Researcher: What surface does this nanobody cover? The target is an autophagy-related protein from flowering plants.

Target sequence: MAKSYFKQENDLEKRKAEAARIREKYTDRIPVIVEKAENSDIPSIDKKKYLVPADLTVGQFVYVIRKRIKLSPEKAIFIFVDNVLPPTGAIMSAIYEEKKDEDGFLYVSYSGENTFGW

Starting nanobody: EVQLLESGGGEVQPGGSLRLSCAASGFIVSRSDMSWYRQAPGKQREWVSTINAAGRISYAESVKGRFTISRDNAKNTLYLQMSSLRAEDTAVYYCAKLDDDPFDDYEVLDLYWGQGTLVTVKP

A model of the two together, with the target as the first chain:
Amino acid sequence: MAKSYFKQENDLEKRKAEAARIREKYTDRIPVIVEKAENSDIPSIDKKKYLVPADLTVGQFVYVIRKRIKLSPEKAIFIFVDNVLPPTGAIMSAIYEEKKDEDGFLYVSYSGENTFGW
Amino acid sequence: EVQLLESGGGEVQPGGSLRLSCAASGFIVSRSDMSWYRQAPGKQREWVSTINAAGRISYAESVKGRFTISRDNAKNTLYLQMSSLRAEDTAVYYCAKLDDDPFDDYEVLDLYWGQGTLVTVKP
């Protein structure tokens, strides 16, 4: 089970309140928390919080993450939702509705390996 | 105001070629992250190709070697040169622009689409 740094720093009530507030302001966006998978030596991301349009694909979101971490072109990156590698063509809003946390955020991890956890 | 207008779609025989254009206004194509997507009937919209602001180009595996993305700064236009077309390439093709802007400690992503242009590869 991956640990979330955002969950460790903020209790559930605080996270629920933030997600509700940001969704009220950005009703056409989904709130996403992006964190590096444990023990991956891939570079750390400088921005962890994203407001994502409903029709953005996983592949487009992976590109955003690559850009933020300035990943060398030869290095692989994989993203995981609930320990599962979503297809690159999947729509982020569909993933959100299926996999959003009880706090209202979608949690995404990234790694240099295509196997989550270890 | 961001506007994207695709053109150049039509009917073509297998093995044929088409060039799609995306005329852009309200922003500079050569300084933006620009993409092509397509949606076949009954299927999810799928990524085809991207040229980023720095000029780096990437392609979906299904189109590598057959499609070429490019841009023309003077015309503020994005192109997709398609060759060796196959029946499975039949789709509505969309030009897309992806922005990210900060708000507090969030990055707000904005995705802009054109209306699309239909490509039909006849059996």

Modeller: It covers an exposed strand edge and the neighbouring helices and loops, where hydrophobic patches lie among lysines and arginines. The binder's CDR3 loop pairs with that strand, backbone to backbone. All structures and binding effects here are predictions, and experiments might show otherwise.

Numbering is sequential along each chain, not by an antibody scheme. Mutations are always in the binder, and the residues they contact are the target's. Each variant is compared with the parent sequence, the best design so far.

Researcher: In CDR3, Tyr106 hydrogen-bonds to Glu18 and nestles among Ile22, Lys49, Tyr50, Leu51 and Phe105. Is tyrosine 106 to valine beneficial?

Modeller: No, it is predicted to be strongly detrimental. Valine loses Glu18 and Phe105, and is probably too short to fill this pocket.

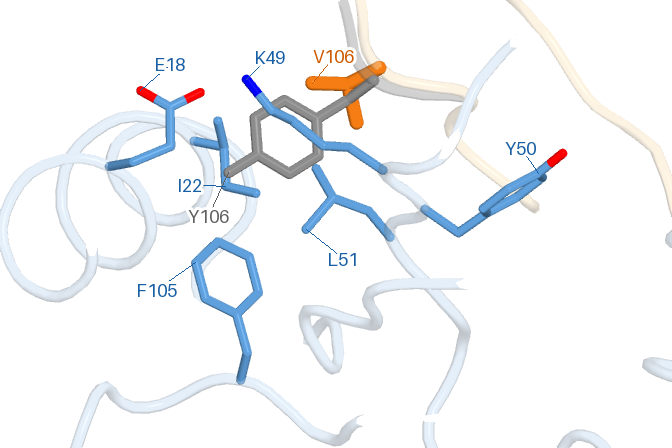
Tyrosine 106 to valine near Glu18 and Phe105, with the old side chain gray, the new orange and target residues blue. These views use one predicted model apiece and draw its polar contacts as dashes; only those that persist from model to model count as bonds in the text.

Researcher: In CDR1, Asp33 forms a salt bridge with Lys67. Does aspartate 33 to leucine make a poorer binder?

Modeller: No, a far better predicted binder, which becomes the parent sequence. Leucine rests against Gln60 and Tyr63, suggesting that nonpolar packing on this helix is worth more than the charge pair.

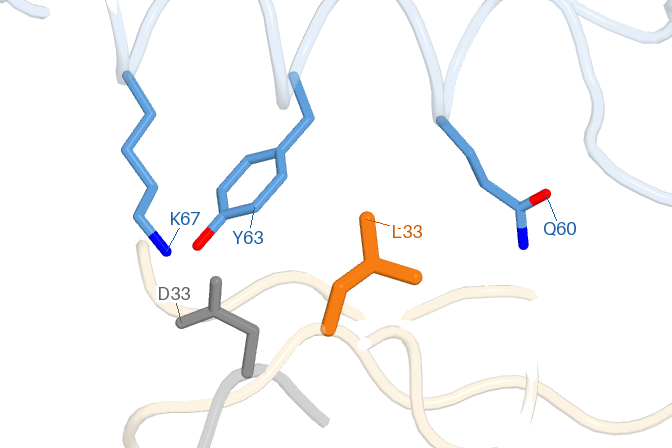
Aspartate 33 to leucine, with target Gln60, Tyr63 and Lys67.

Researcher: Val108 in CDR3 touches Tyr26 and Leu51. Should valine 108 to glutamate leave binding intact, or change it?

Modeller: Predicted binding changes greatly for the worse. The glutamate cannot be placed reliably, so contacts offer no explanation.

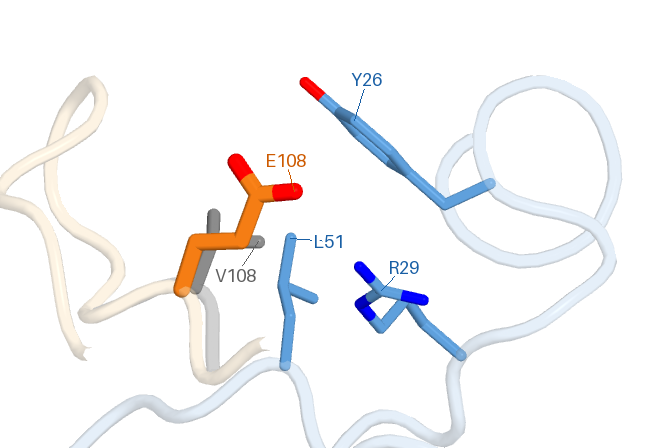
Valine 108 to glutamate, with target Tyr26, Arg29 and Leu51.

Researcher: Leu33 touches Gln60 and Tyr63, while in CDR3 Asp105 pairs with Lys49 and Asp110 with Arg29. Do leucine 33 to isoleucine, aspartate 105 to glutamate and aspartate 110 to glycine together increase affinity?

Modeller: No, a large decrease is expected. Ile33 meets Tyr63 and Val64, Glu105 keeps the salt bridge without the packing on Lys49, and Gly110 loses its bridge. Glycine may also loosen the loop, but no single cause is isolated.

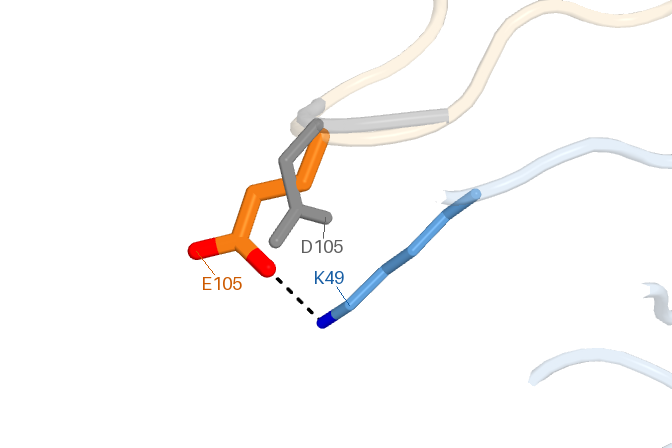
Aspartate 105 to glutamate, with target Lys49.

Researcher: In CDR3, Glu107 pairs with Lys47 and Arg68, Val108 touches Tyr26 and Leu51, and Leu111 covers Pro53, Asp55 and Leu56. Is combining glutamate 107 to isoleucine, valine 108 to glutamate and leucine 111 to phenylalanine beneficial?

Modeller: Yes, a benefit is predicted, and all three carry forward. Ile107 lies against Lys47, Tyr50 and Arg68 with its backbone pairing intact, Glu108 bridges to Arg29, and Phe111 covers the same patch as leucine. Glu108 fares badly alone, so its effect appears to depend on its neighbours.

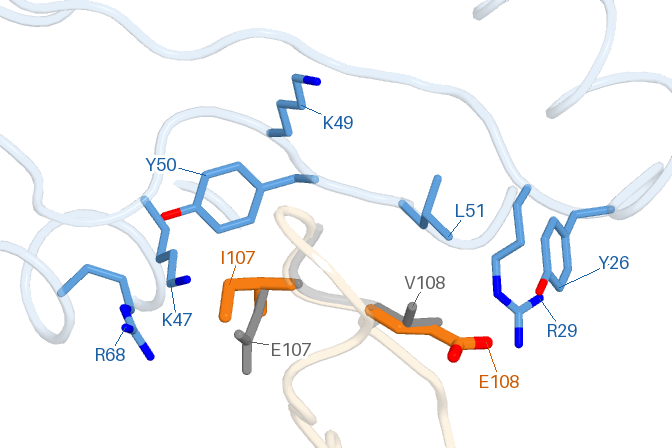
Glutamate 107 to isoleucine and valine 108 to glutamate, with target Arg29, Lys47, Tyr50 and Arg68.

Researcher: Asp104 in CDR3 grazes Lys47, and Ile107 contacts Lys47, Tyr50 and Arg68. Does aspartate 104 to asparagine with isoleucine 107 to alanine make a poorer binder?

Modeller: Yes, much poorer as modelled. Asn104 gains a backbone hydrogen bond with Lys47, but Ala107 cannot reach Arg68, and the binder's Glu108 loses its salt bridge. Either loss could contribute.

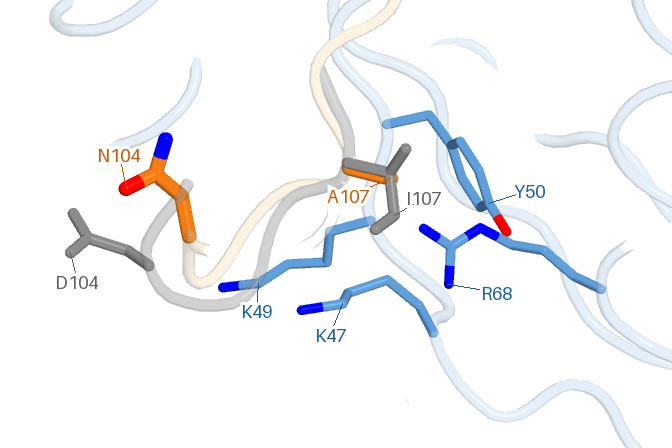
Isoleucine 107 to alanine and aspartate 104 to asparagine, with target Lys47, Tyr50 and Arg68.

Researcher: Asn52 in CDR2 touches Tyr63, and Tyr106 hydrogen-bonds to Glu18. Should asparagine 52 to tryptophan with tyrosine 106 to phenylalanine leave binding intact?

Modeller: No, computed binding becomes far worse. Trp52 still meets Tyr63, and Phe106 occupies the pocket without that hydrogen bond. The missing hydroxyl or the tryptophan's bulk may be responsible.

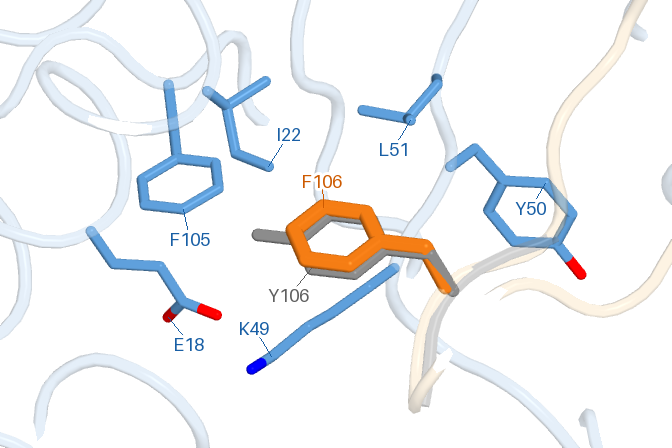
Tyrosine 106 to phenylalanine, with target Glu18, Ile22 and Phe105.

Researcher: Ala53 in CDR2 also touches Tyr63. Does alanine 53 to threonine increase affinity?

Modeller: No, little change is expected, so alanine stays. Threonine keeps the same contact and seems to add nothing.

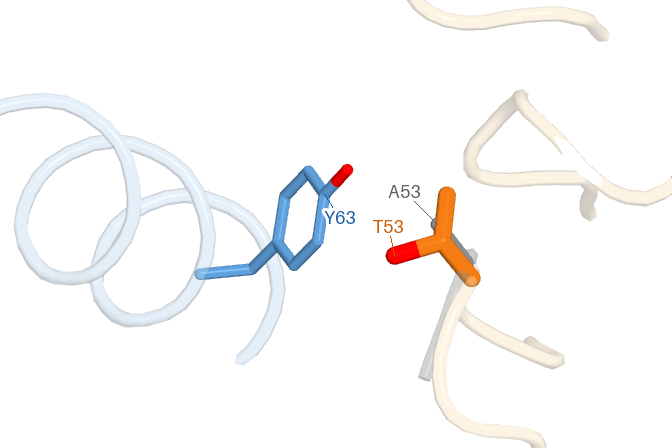
Alanine 53 to threonine, with target Tyr63.

Researcher: In CDR3, Phe103 leans on Tyr26 and Asp110 pairs with Arg29. Is phenylalanine 103 to valine with aspartate 110 to phenylalanine beneficial?

Modeller: Yes, predicted binding improves, making this the parent sequence. Val103 keeps Tyr26, while Phe110 only brushes Arg29 and Pro53. The binder's Asp104 now forms a salt bridge with Lys25 and a hydrogen bond with Tyr26, so the gain may come indirectly from the loop resettling.

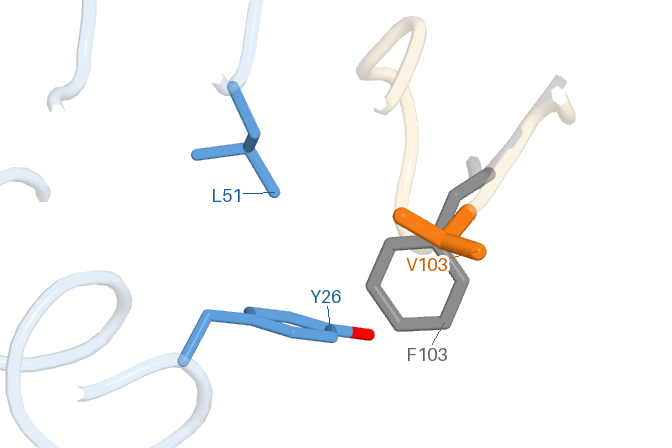
Phenylalanine 103 to valine, with target Tyr26 and Leu51.

Researcher: Phe111 now covers Pro53, Leu56 and Gln60. Does phenylalanine 111 to threonine make a poorer binder?

Modeller: Yes, far poorer by prediction. Threonine scarcely reaches Pro53, probably leaving a largely hydrophobic patch uncovered.

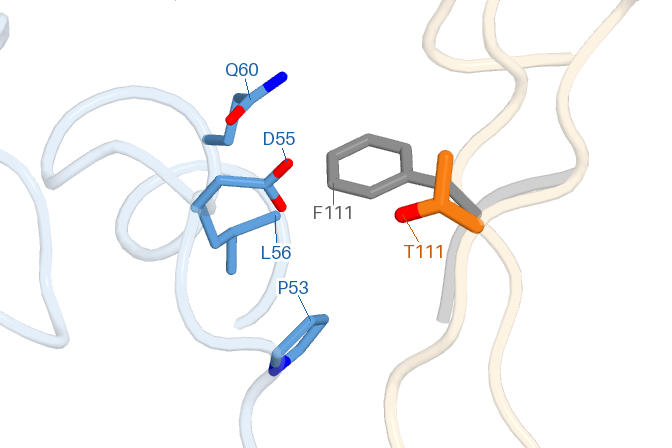
Phenylalanine 111 to threonine, with target Pro53, Leu56 and Gln60.

Researcher: Asp100 in CDR3 has no stable contact, Ile107 touches Lys47, Tyr50 and Arg68, and Glu108 pairs with Arg29. Should aspartate 100 to threonine, isoleucine 107 to leucine and glutamate 108 to leucine together change binding?

Modeller: Modelled binding stays about the same, and the parent sequence stands. Thr100 skims Val64, Leu107 keeps Tyr50 and Arg68, and Leu108 lies against Arg29 and Leu51. That salt bridge appears dispensable here.

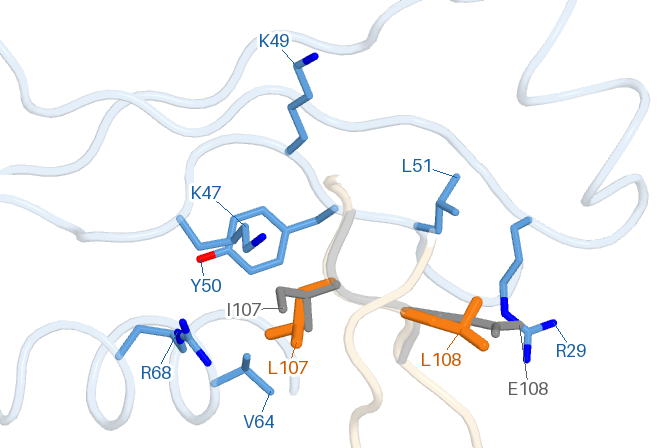
Isoleucine 107 to leucine and glutamate 108 to leucine, with target Arg29, Tyr50, Leu51 and Arg68.

Researcher: Glu108 touches Leu51 as well as Arg29. Does glutamate 108 to aspartate increase affinity?

Modeller: No real change is expected, and glutamate stays. The shorter acid still bridges to Arg29 and touches Leu51, which likely explains the tolerance.

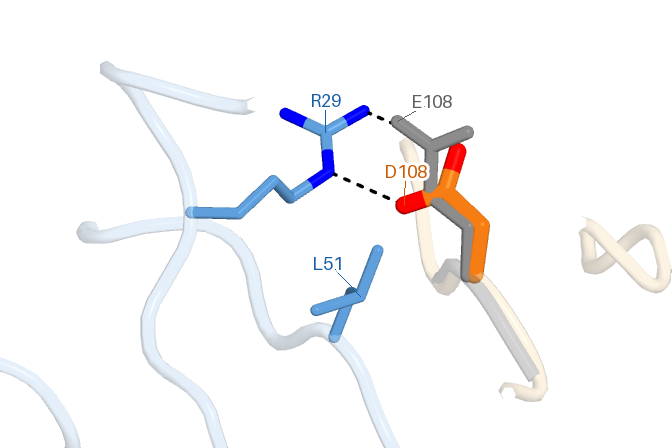
Glutamate 108 to aspartate, with target Arg29 and Leu51.

Researcher: Leu33 rests on Gln60 and Tyr63. Is leucine 33 to isoleucine beneficial alone?

Modeller: No, it is predicted to be inconsequential, so leucine remains. Isoleucine shifts to Tyr63 and Val64, apparently equivalent packing. This hints that its earlier companions at 105 and 110 account for that variant's loss, although the parent sequence differs.

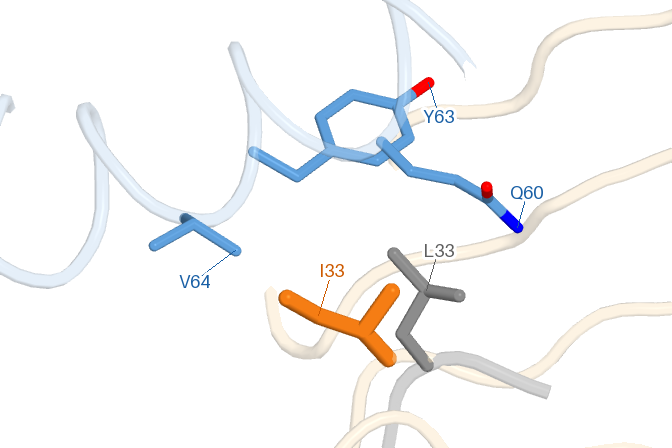
Leucine 33 to isoleucine, with target Gln60, Tyr63 and Val64.

Researcher: Asp104 holds Lys25 and Tyr26, and Tyr106 fills the pocket beside Ile22 and Leu51. Does aspartate 104 to phenylalanine with tyrosine 106 to aspartate make a poorer binder?

Modeller: Yes, a far poorer predicted binder. Phe104 has only a backbone hydrogen bond with Lys47, and Asp106 pairs with Lys49 but abandons the rest of the pocket. A new charge pair probably cannot repay the losses at both positions.

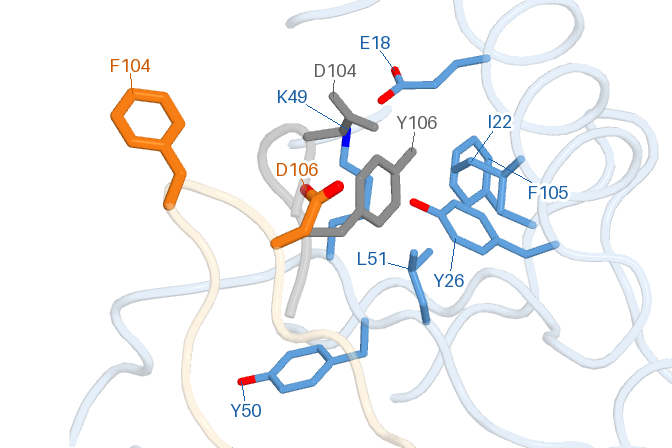
Tyrosine 106 to aspartate and aspartate 104 to phenylalanine, with target Ile22, Tyr26, Lys49 and Leu51.

Researcher: With those same starting contacts, and Ile107 against Lys47, Tyr50 and Arg68, should aspartate 104 to glutamate, tyrosine 106 to methionine and isoleucine 107 to threonine leave binding intact?

Modeller: Yes, roughly intact as computed, and the parent sequence is kept. Glu104 bridges to both Arg21 and Lys25, Met106 contacts Ile22, Lys49 and Leu51, and Thr107 retains Tyr50 and the backbone pairing. Methionine may fill enough of the pocket, or the extra bridge may offset lost contacts.

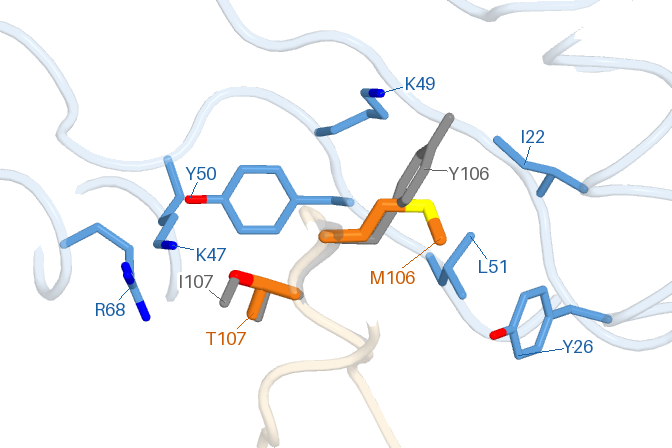
Tyrosine 106 to methionine and isoleucine 107 to threonine, with target Ile22, Lys49, Tyr50 and Leu51.

Researcher: Leu109 in CDR3 sits against Phe61 and Val64, while Phe110 brushes Arg29 and Pro53. Does leucine 109 to asparagine with phenylalanine 110 to isoleucine increase affinity?

Modeller: No, a decrease is expected. Asn109 keeps the backbone hydrogen bonds and Val64 but trades Phe61 for Pro53, and Ile110 hardly meets Arg29. A polar amide in a hydrophobic site is the likelier cause, though it is not isolated.

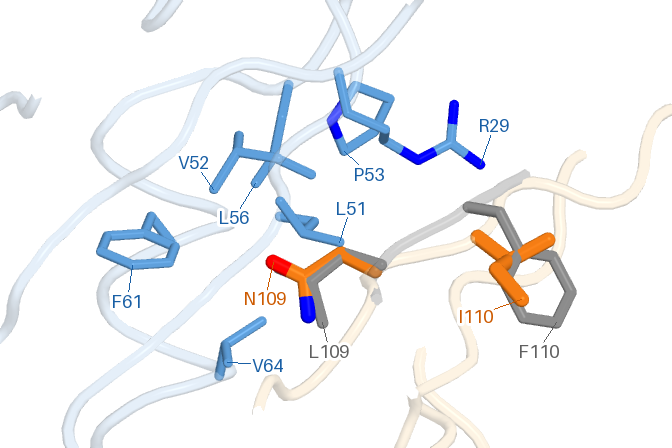
Leucine 109 to asparagine and phenylalanine 110 to isoleucine, with target Arg29, Pro53, Phe61 and Val64.

Researcher: Which design is best overall?

Modeller: The one carrying Leu33, Val103, Ile107, Glu108, Phe110 and Phe111. It is predicted to bind far better than the start, with a confidently modelled interface.

Its sequence: EVQLLESGGGEVQPGGSLRLSCAASGFIVSRSLMSWYRQAPGKQREWVSTINAAGRISYAESVKGRFTISRDNAKNTLYLQMSSLRAEDTAVYYCAKLDDDPVDDYIELFFYWGQGTLVTVKP

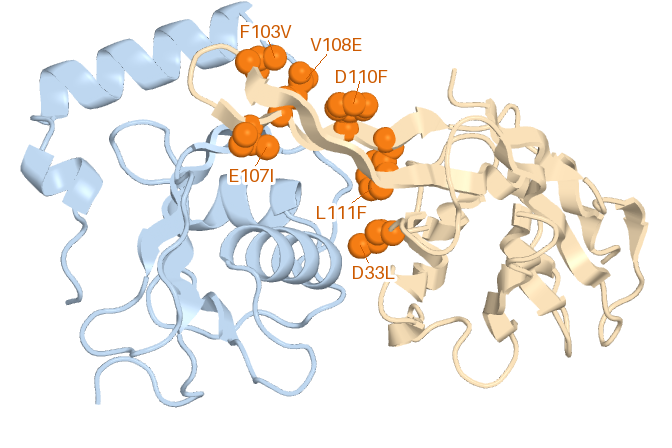
The whole complex, with the target pale blue, the binder pale orange and side chains that differ from the start as orange spheres.

Researcher: What does this target want from a binder?

Modeller: The predictions favor a CDR3 whose backbone at 107 and 109 pairs with target Lys49 and Leu51, anchored by sizeable hydrophobic side chains. These are tyrosine at 106, or methionine in suitable company, leucine at 109, and phenylalanine at 111. They also favor leucine or isoleucine at 33 against target Tyr63, and probably an acid at 104 near target Lys25.

Binder position 107 accepts isoleucine, leucine or threonine in the combinations seen, and 108 accepts either acid or leucine once its surroundings have changed. The predictions argue against valine at 106, threonine at 111 and glutamate at 108 on its own. Less certainly, since they come with other mutations, they disfavor aspartate or phenylalanine at 106, alanine at 107, asparagine at 109 and glycine at 110. Despite the target's many positive charges, hydrophobic packing seems not worth trading for a salt bridge.